# Designing a nanobody against FlgN

The starting design is a nanobody (VHH) lying against the helices of FlgN, a flagellar biosynthesis protein from Enterobacterales. All structures and binding effects here are model predictions, and experiments might show otherwise.

Target: MENLRSILTKIEDTMVELEAILAEEMNQLRRPQINPVSLQIVADTKSRLLSTISYYDELRRQEELRLNLEAPYYQNAAFSRSWKNITERVTSANQYNQNIYSLLDIHMQKINNLKTIVNKAENGTALYSQDGQSRAGRSGKVYNFSI

Starting nanobody: QVQLVESGGGLVQAGDSLRLSCAASGRTSSIYAMAWFRQAPGKEREFVAAIYLSFGFTYYADSVRGRFTISKDNAKNTVNLRMNSLKSEDTAIYYCAANDSIFSLGLRLPESYDYWGQGTQVTVSS

Predicted structure:
Amino acid sequence: MENLRSILTKIEDTMVELEAILAEEMNQLRRPQINPVSLQIVADTKSRLLSTISYYDELRRQEELRLNLEAPYYQNAAFSRSWKNITERVTSANQYNQNIYSLLDIHMQKINNLKTIVNKAENGTALYSQDGQSRAGRSGKVYNFSI
Amino acid sequence: QVQLVESGGGLVQAGDSLRLSCAASGRTSSIYAMAWFRQAPGKEREFVAAIYLSFGFTYYADSVRGRFTISKDNAKNTVNLRMNSLKSEDTAIYYCAANDSIFSLGLRLPESYDYWGQGTQVTVSS
């Protein structure tokens, strides 16, 4: 009983830290220019927190088997409250993570657009003789970029 | 400890609808999230949709948003994918996946899932 309570507290506290780091990840990705060093520090912290959560979640499952309990712990009001708090934070963390993926997609599109512009400039004057749009230069499949 | 079996695949025409089902058996009380992935010939396996079983929270790949709906049937331990307005590019083997960690945040990633079905073929002809 006390061991499971300690495990649930540790998971909840670690989830609080995870939410904060996910919010910071979003802030880093909302910047017009990404700072790779800052983003790497955030990513490393996120990985450490996820590893900590995974470790204590395994311990939680071992305690469930030992005590013949299972989440959401309806038979114990304190455990049920802790589990509810944890699941609310998981929901919040997933909302952050969905926004993070959306921001990543935007930046990947910007990178791909820049690569297209650079590749057209490196192909001589093709950029100046076409509309400068990669789709216009790609619509003719007979002249695709296979060998 | 968990087995997943997909069903409901088949050959359909563009614009048709199809419903895939994924039946979970074994230690299903430990499953917190389920998802559908698909793999077209010559392509990498791609995310389609996911659901958190405890909260009903869902999300979708952009390519299927508004056309596909993931849902669960608690009475039968099944997760369904209703696919409307099917296109030829939806042709693929569809895989059901499940994980046993409430703390999986990368539900778009195949690495987040511990259990996989054998897959069911969906073919959309023009």
């Amino acid at each position: 009983m006390e061991n499971l309570r300690s495990i649930l507290t540790k998971i909840e506290d670690t989830m609080v830290e995870l939410e904060a780091i996910l919010a910071e990840e979003m802030n880093q990705l909302r910047r017009p220019q990404i700072n790779p060093v800052s983003l790497q520090i955030v990513a490393d912290t996120k990985s450490r927190l996820l590893s900590t959560i995974s470790y204590y979640d395994e311990l939680r499952r071992q305690e469930e088997l030992r005590l013949n309990l299972e989440a959401p712990y309806y038979q114990n009001a304190a455990f049920s409250r802790s589990w509810k708090n944890i699941t609310e934070r998981v929901t919040s963390a997933n909302q952050y993570n969905q926004n993070i993926y959306s921001l990543l997609d935007i930046h990947m599109q910007k990178i791909n657009n820049l690569k297209t512009i650079v590749n057209k400039a490196e192909n001589g004057t093709a950029l100046y003789s076409q509309d400068g749009q990669s789709r216009a230069g790609r619509s003719g499949k007979v002249y695709n970029f296979s060998i | 400890q968990v087995q997943l079996v997909e069903s409901g695949g088949g050959l359909v025409q563009a614009g048709d609808s199809l419903r895939l089902s994924c039946a979970a058996s074994g230690r299903t009380s430990s499953i917190y999230a389920m998802a559908w992935f698909r793999q077209a010939p010559g392509k990498e396996r791609e995310f389609v949709a996911a659901i958190y079983l405890s909260f009903g929270f869902t999300y979708y790949a952009d390519s299927v948003r508004g056309r596909f709906t993931i849902s669960k049937d608690n009475a039968k331990n099944t997760v369904n994918l209703r696919m409307n307005s099917l296109k030829s590019e939806d042709t693929a083997i569809y895989y059901c996946a499940a994980n046993d960690s409430i703390f999986s945040l990368g539900l778009r990633l195949p690495e987040s899932y511990d259990y996989w079905g054998q897959g069911t073929q969906v073919t959309v002809s023009s």

Numbering runs sequentially along each chain, without an antibody scheme. The binder's CDR3 supplies most contacts. Its F103 sits among target I11, M15, I53, D57, I86 and V90, flanked by I102 against target W83, T87 and V90, and L105 against target L18, L50 and A93. Binder D100 forms a salt bridge with target R61, while CDR1 and CDR2 meet the target between W83 and Q98.

Each trial modifies the best design so far, called the reference, and is compared with it.

## CDR2 and the CDR3 loop

Trial 1 substitutes Y to L at position 52, L to R at 109 and S to A at 112. Predicted affinity increases greatly. In CDR2, L52 trades the tyrosine's hydrogen bond to target N94 for contact with T91. In CDR3, R109 reaches the target's terminal S146 and I147, while position 112 stays off the interface. The pose shifts: binder R27 gains a salt bridge with target E70, and binder Y32 a hydrogen bond to the target's T91 backbone. No substitution can be credited alone, and all three enter the reference.

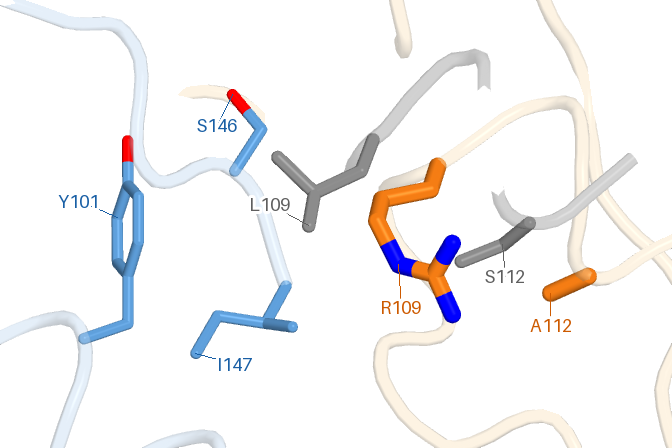
L to R at 109 and S to A at 112 near target Y101, S146 and I147, with old side chains gray, new ones orange and target residues blue. Only one of the repeated predictions is pictured each time, with dashes for its possible hydrogen bonds; the text follows the consensus of the predictions, so the two can differ.

Trial 2 substitutes R to K at position 27, F to L at 103 and R to Y at 108. The design is far less likely to bind, by the model, and is dropped. It cannot be placed reliably, so its contacts are unknown. Leucine may underfill the largely hydrophobic pocket around F103, but the arginines' bonds to target E70 and Q98 are also at stake.

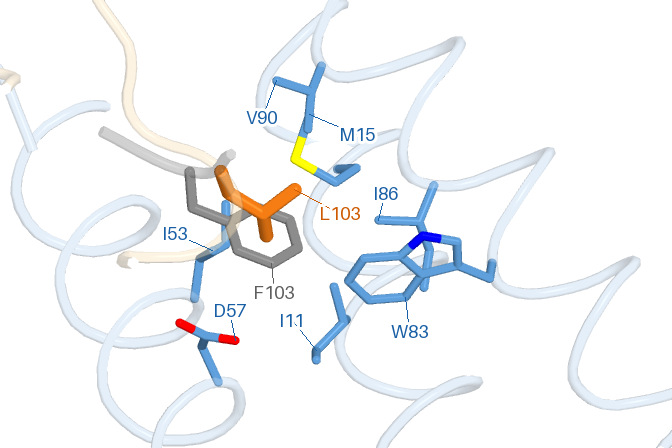
F to L at 103 among target I11, M15, I53, D57, W83, I86 and V90.

Trial 3 substitutes S to N at position 101, in CDR3, and is predicted to be beneficial. The serine's hydrogen bond to target R61 gives way to glancing contact with D57 and R61, which does not explain the gain. N101 joins the reference.

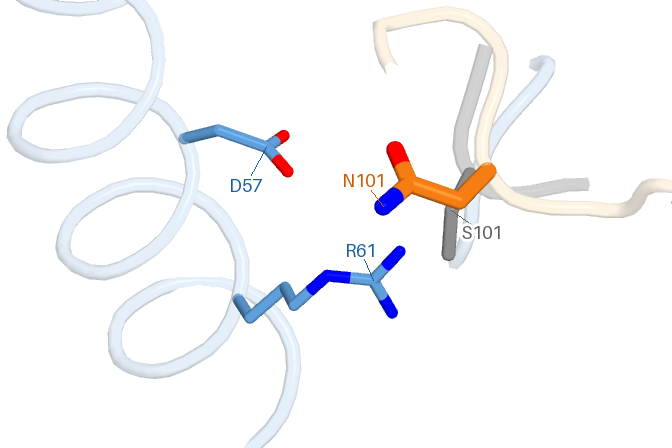
S to N at 101 beside target D57 and R61.

Trial 4 substitutes S to N at position 104, and predicted affinity increases. Neither residue touches the target consistently, so an effect on CDR3's shape is only a guess. N104 is carried forward.

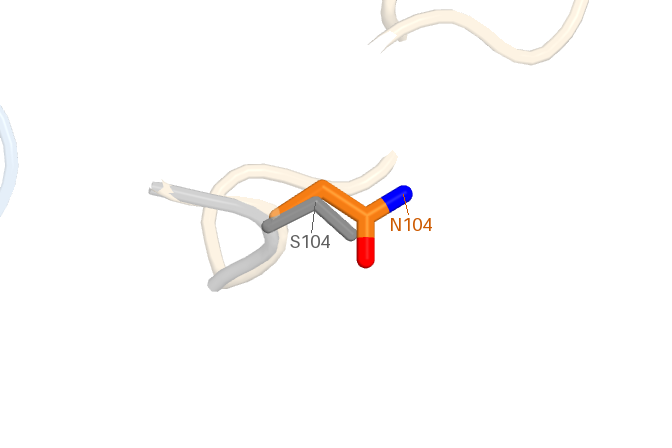
S to N at 104, with no target residue close enough to draw.

## The pocket and the neighbouring helix face

Trial 5 substitutes L to Y at position 52, F to Y at 103 and L to I at 107. Together they are predicted to impair binding severely and are discarded. No dependable pose emerges. Tyrosine at 103 might bury a hydroxyl in the pocket, although the other substitutions could disturb contacts with target T91 and N94.

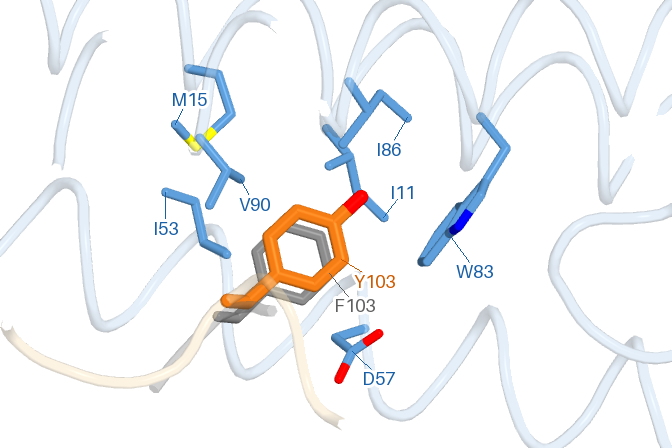
F to Y at 103, laid onto the earlier pose, among target I11, M15, I53, D57, W83, I86 and V90.

Trial 6 substitutes Y to W at position 32, F to H at 57 and R to V at 109. Predicted affinity decreases, so the reference stands. In CDR1, W32 still rests against target T87 and V90 but lacks the tyrosine's hydrogen bonds to T91 and N94, suggesting that the hydroxyl matters. Binder H57 and V109 also lose contact with target Q95 and S146, respectively.

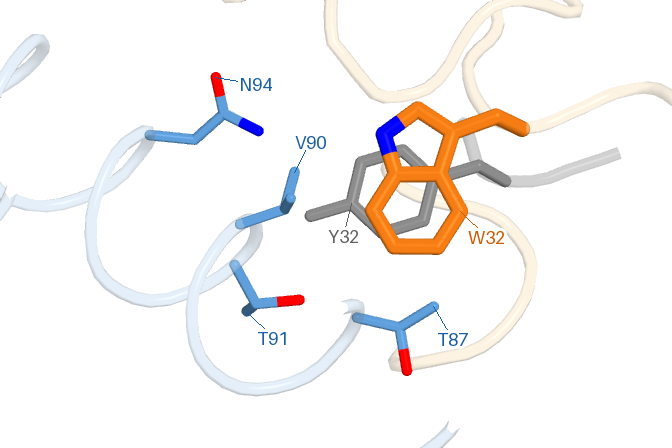
Y to W at 32 beside target T87, V90, T91 and N94.

Trial 7 substitutes R to S at position 108 and is predicted to be deleterious. Arginine donates a hydrogen bond to target Q98 and lies against Y101, whereas serine only grazes Y101, probably because it is too short. The binder's CDR2 also loses contacts with target Q95. R108 stays.

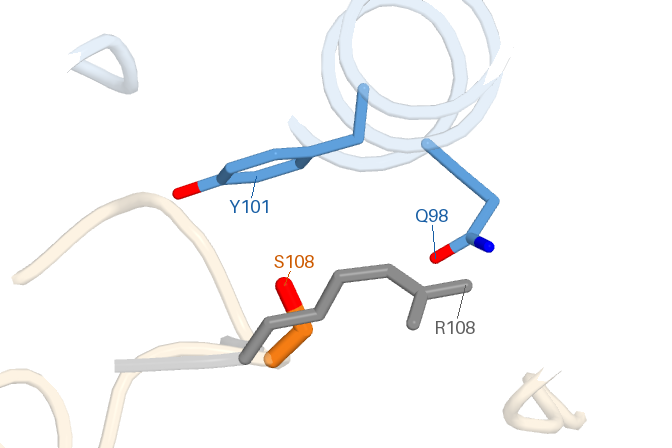
R to S at 108 beside target Q98 and Y101.

Trial 8 substitutes Y to V at position 32, N to E at 101 and I to L at 102. Predicted affinity decreases sharply, and none is kept. The pose is too uncertain to read. Valine cannot supply Y32's side-chain hydrogen bonds, glutamate may be repelled by target D57, and leucine may fit differently against target W83.

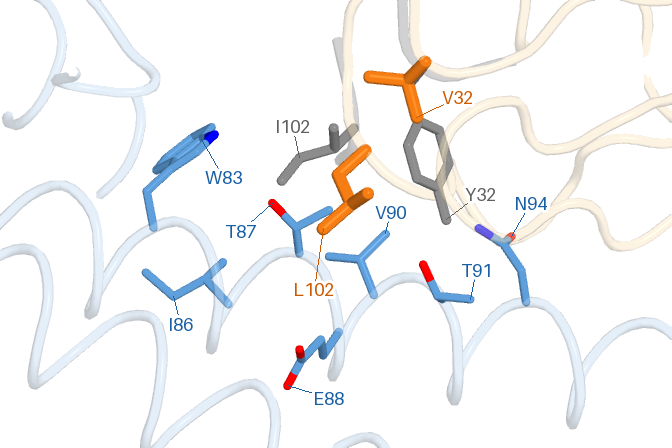
I to L at 102 and Y to V at 32, laid onto the earlier pose, near target W83, T87, V90, T91 and N94.

## CDR2 and the pocket's flanks

Trial 9 substitutes F to Y at position 55, R to Y at 108 and R to V at 109. The model finds this design much less likely to bind, and it is set aside. In a shifted pose, binder Y55 leaves target E88 and T91 for W83 and K84, hydrogen-bonding to the K84 backbone. Binder Y108 touches target Q98 without a hydrogen bond, and V109 moves to target Y143. The new contacts apparently cannot offset the losses, which include the R27 salt bridge and Y32's bond to the target backbone.

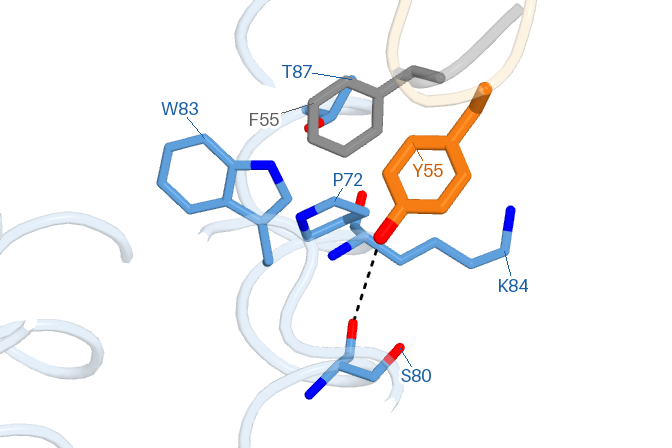
F to Y at 55, with the old binder laid onto the new pose, near target W83, K84 and T87.

Trial 10 substitutes F to L at position 55, G to S at 106 and L to P at 107. The combination is predicted to be strongly deleterious and goes no further. Binder L55 retains only target T91. G106's backbone hydrogen bond to target N94 disappears, S106 bonds to the target's tail instead, and P107 loses leucine's contact with N94. Restricting the loop's backbone may drive the accompanying pose shift, which strips contacts from binder Y32.

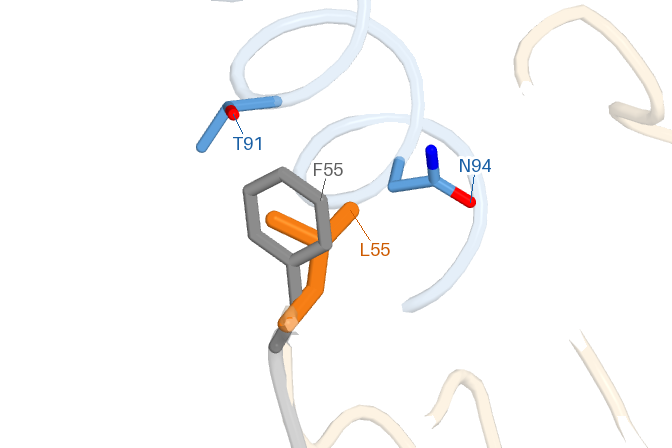
F to L at 55, with the old binder laid onto the new pose, near target T91 and N94.

Trial 11 substitutes N to E at position 101, I to L at 102 and R to S at 108. Predicted affinity decreases steeply, leaving the reference unchanged. No reliable pose is found. S108 is already unfavorable alone, and E101 with L102 recurs from trial 8, casting suspicion on that pair without separating them.

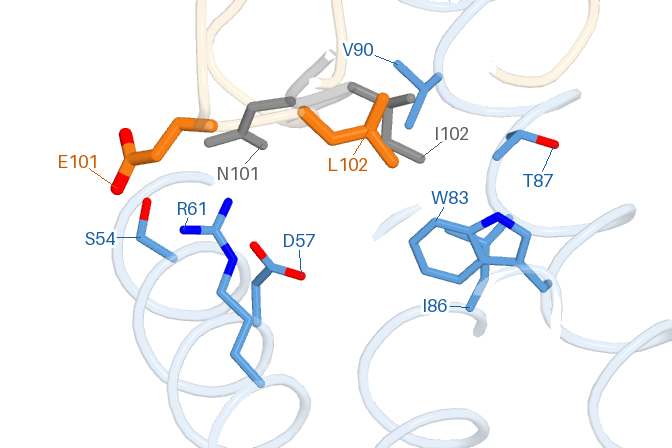
I to L at 102 and N to E at 101 near target D57, R61, W83, T87 and V90.

Trial 12 substitutes Y to H at position 32, Y to W at 59 and N to D at 101. These are predicted to impair binding greatly and are rejected. Binder H32 merely brushes target V90, losing the tyrosine's hydrogen bonds, while W59 moves its hydrogen bond from target Q95 to Q98. Binder D101 sits close to target D57, and such repulsion would also fit both glutamate trials.

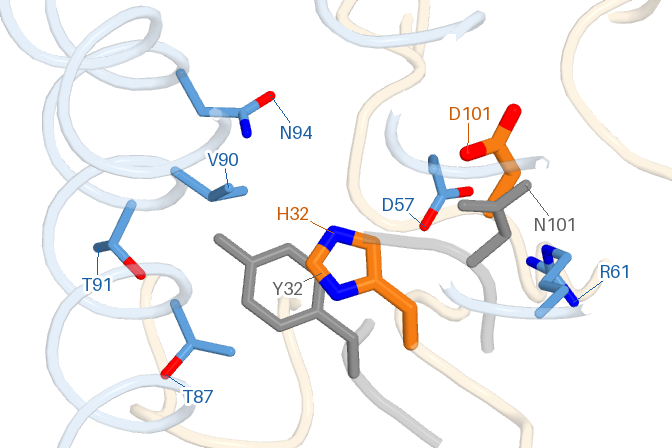
Y to H at 32 and N to D at 101 near target D57, R61, T87, V90, T91 and N94.

## Around target T91 and N94

Trial 13 substitutes L to Y at position 105, and predicted affinity decreases markedly. The reference's leucine touches target I147, whereas tyrosine meets L50 and N97. The pose shifts, and binder Y32 loses its bond to the target's T91 backbone. The larger ring probably cannot fit without moving the binder, and L105 is retained.

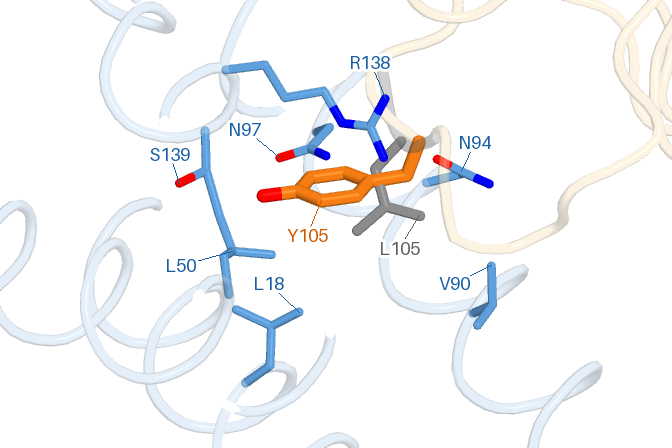
L to Y at 105 near target L18, L50, V90, N94 and N97.

Trial 14 substitutes F to D at position 55, F to I at 57 and D to E at 100. The design is more likely to bind, by the model. The two CDR2 phenylalanines cover target T87, E88, T91 and Q95, yet their replacements only skim T91. Position 100 has no lasting contact before or after. Binder L105 gains target A93 while I102 loses target T87. These contacts leave the gain unexplained, and all three substitutions enter the reference.

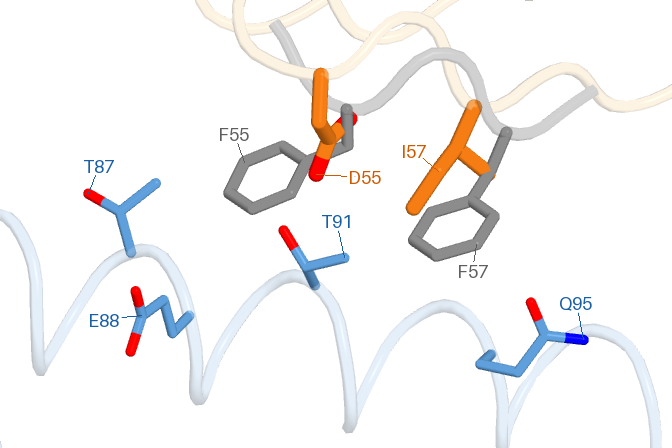
F to D at 55 and F to I at 57 near target T87, E88, T91 and Q95.

Trial 15 substitutes G to L at position 106 and is predicted to be highly deleterious, so glycine stays. The backbone hydrogen bond to target N94 is lost, and leucine makes no stable contact in return. The binder's R27 salt bridge and Y32's bond to the target backbone also go. As with serine, a side chain here may disfavor a loop shape that glycine allows.

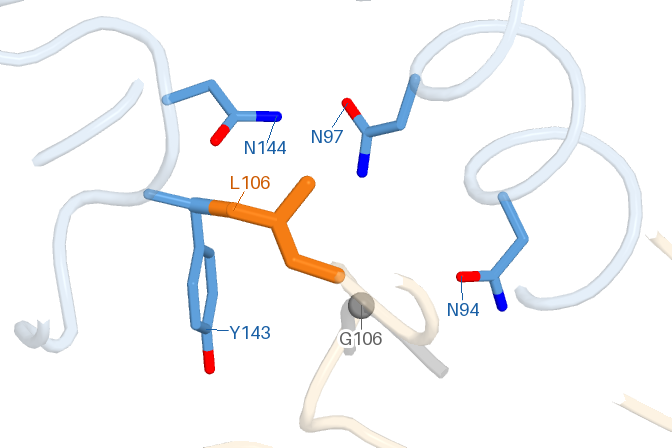
G to L at 106 near target N94, N97, Y143 and N144.

## The resulting interface

The best design comes from trial 14 and carries L52, D55, I57, E100, N101, N104, R109 and A112. Its interface is modelled confidently, and its predicted binding is far better than the starting design's.

Final nanobody: QVQLVESGGGLVQAGDSLRLSCAASGRTSSIYAMAWFRQAPGKEREFVAAILLSDGITYYADSVRGRFTISKDNAKNTVNLRMNSLKSEDTAIYYCAANENIFNLGLRRPEAYDYWGQGTQVTVSS

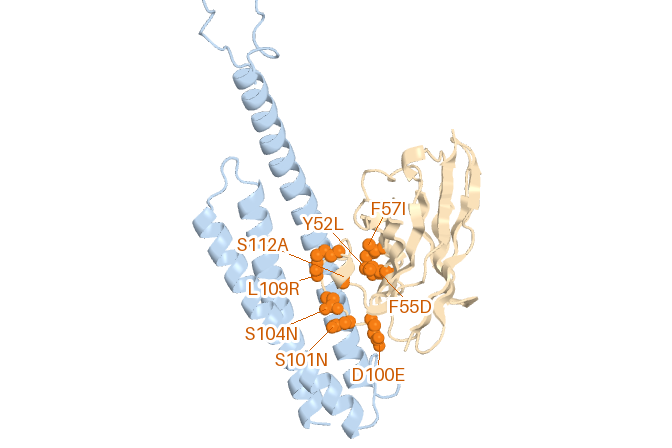
The final complex, with the target pale blue, the binder pale orange and side chains differing from the start as orange spheres.

The predictions favor a binder with phenylalanine at 103 in the hydrophobic pocket, isoleucine at 102 against target W83 and V90, and leucine at 105 beside target A93. They also favor tyrosine at 32, hydrogen-bonding to target T91 and N94, glycine at 106, bonding to N94 through its backbone, and a long arginine at 108 reaching target Q98 and Y101. Binder R27 adds a salt bridge with target E70. Evidence is firmest for 105, 106 and 108, each tested alone.

Neutral asparagine is favored over serine at binder positions 101 and 104, and aromatic rings at 55 and 57 appear dispensable. The predictions argue against a bulky ring at 105, a side chain at 106, a short residue at 108 and, more tentatively, negative charge at 101 beside target D57 or any replacement of binder Y32 or F103.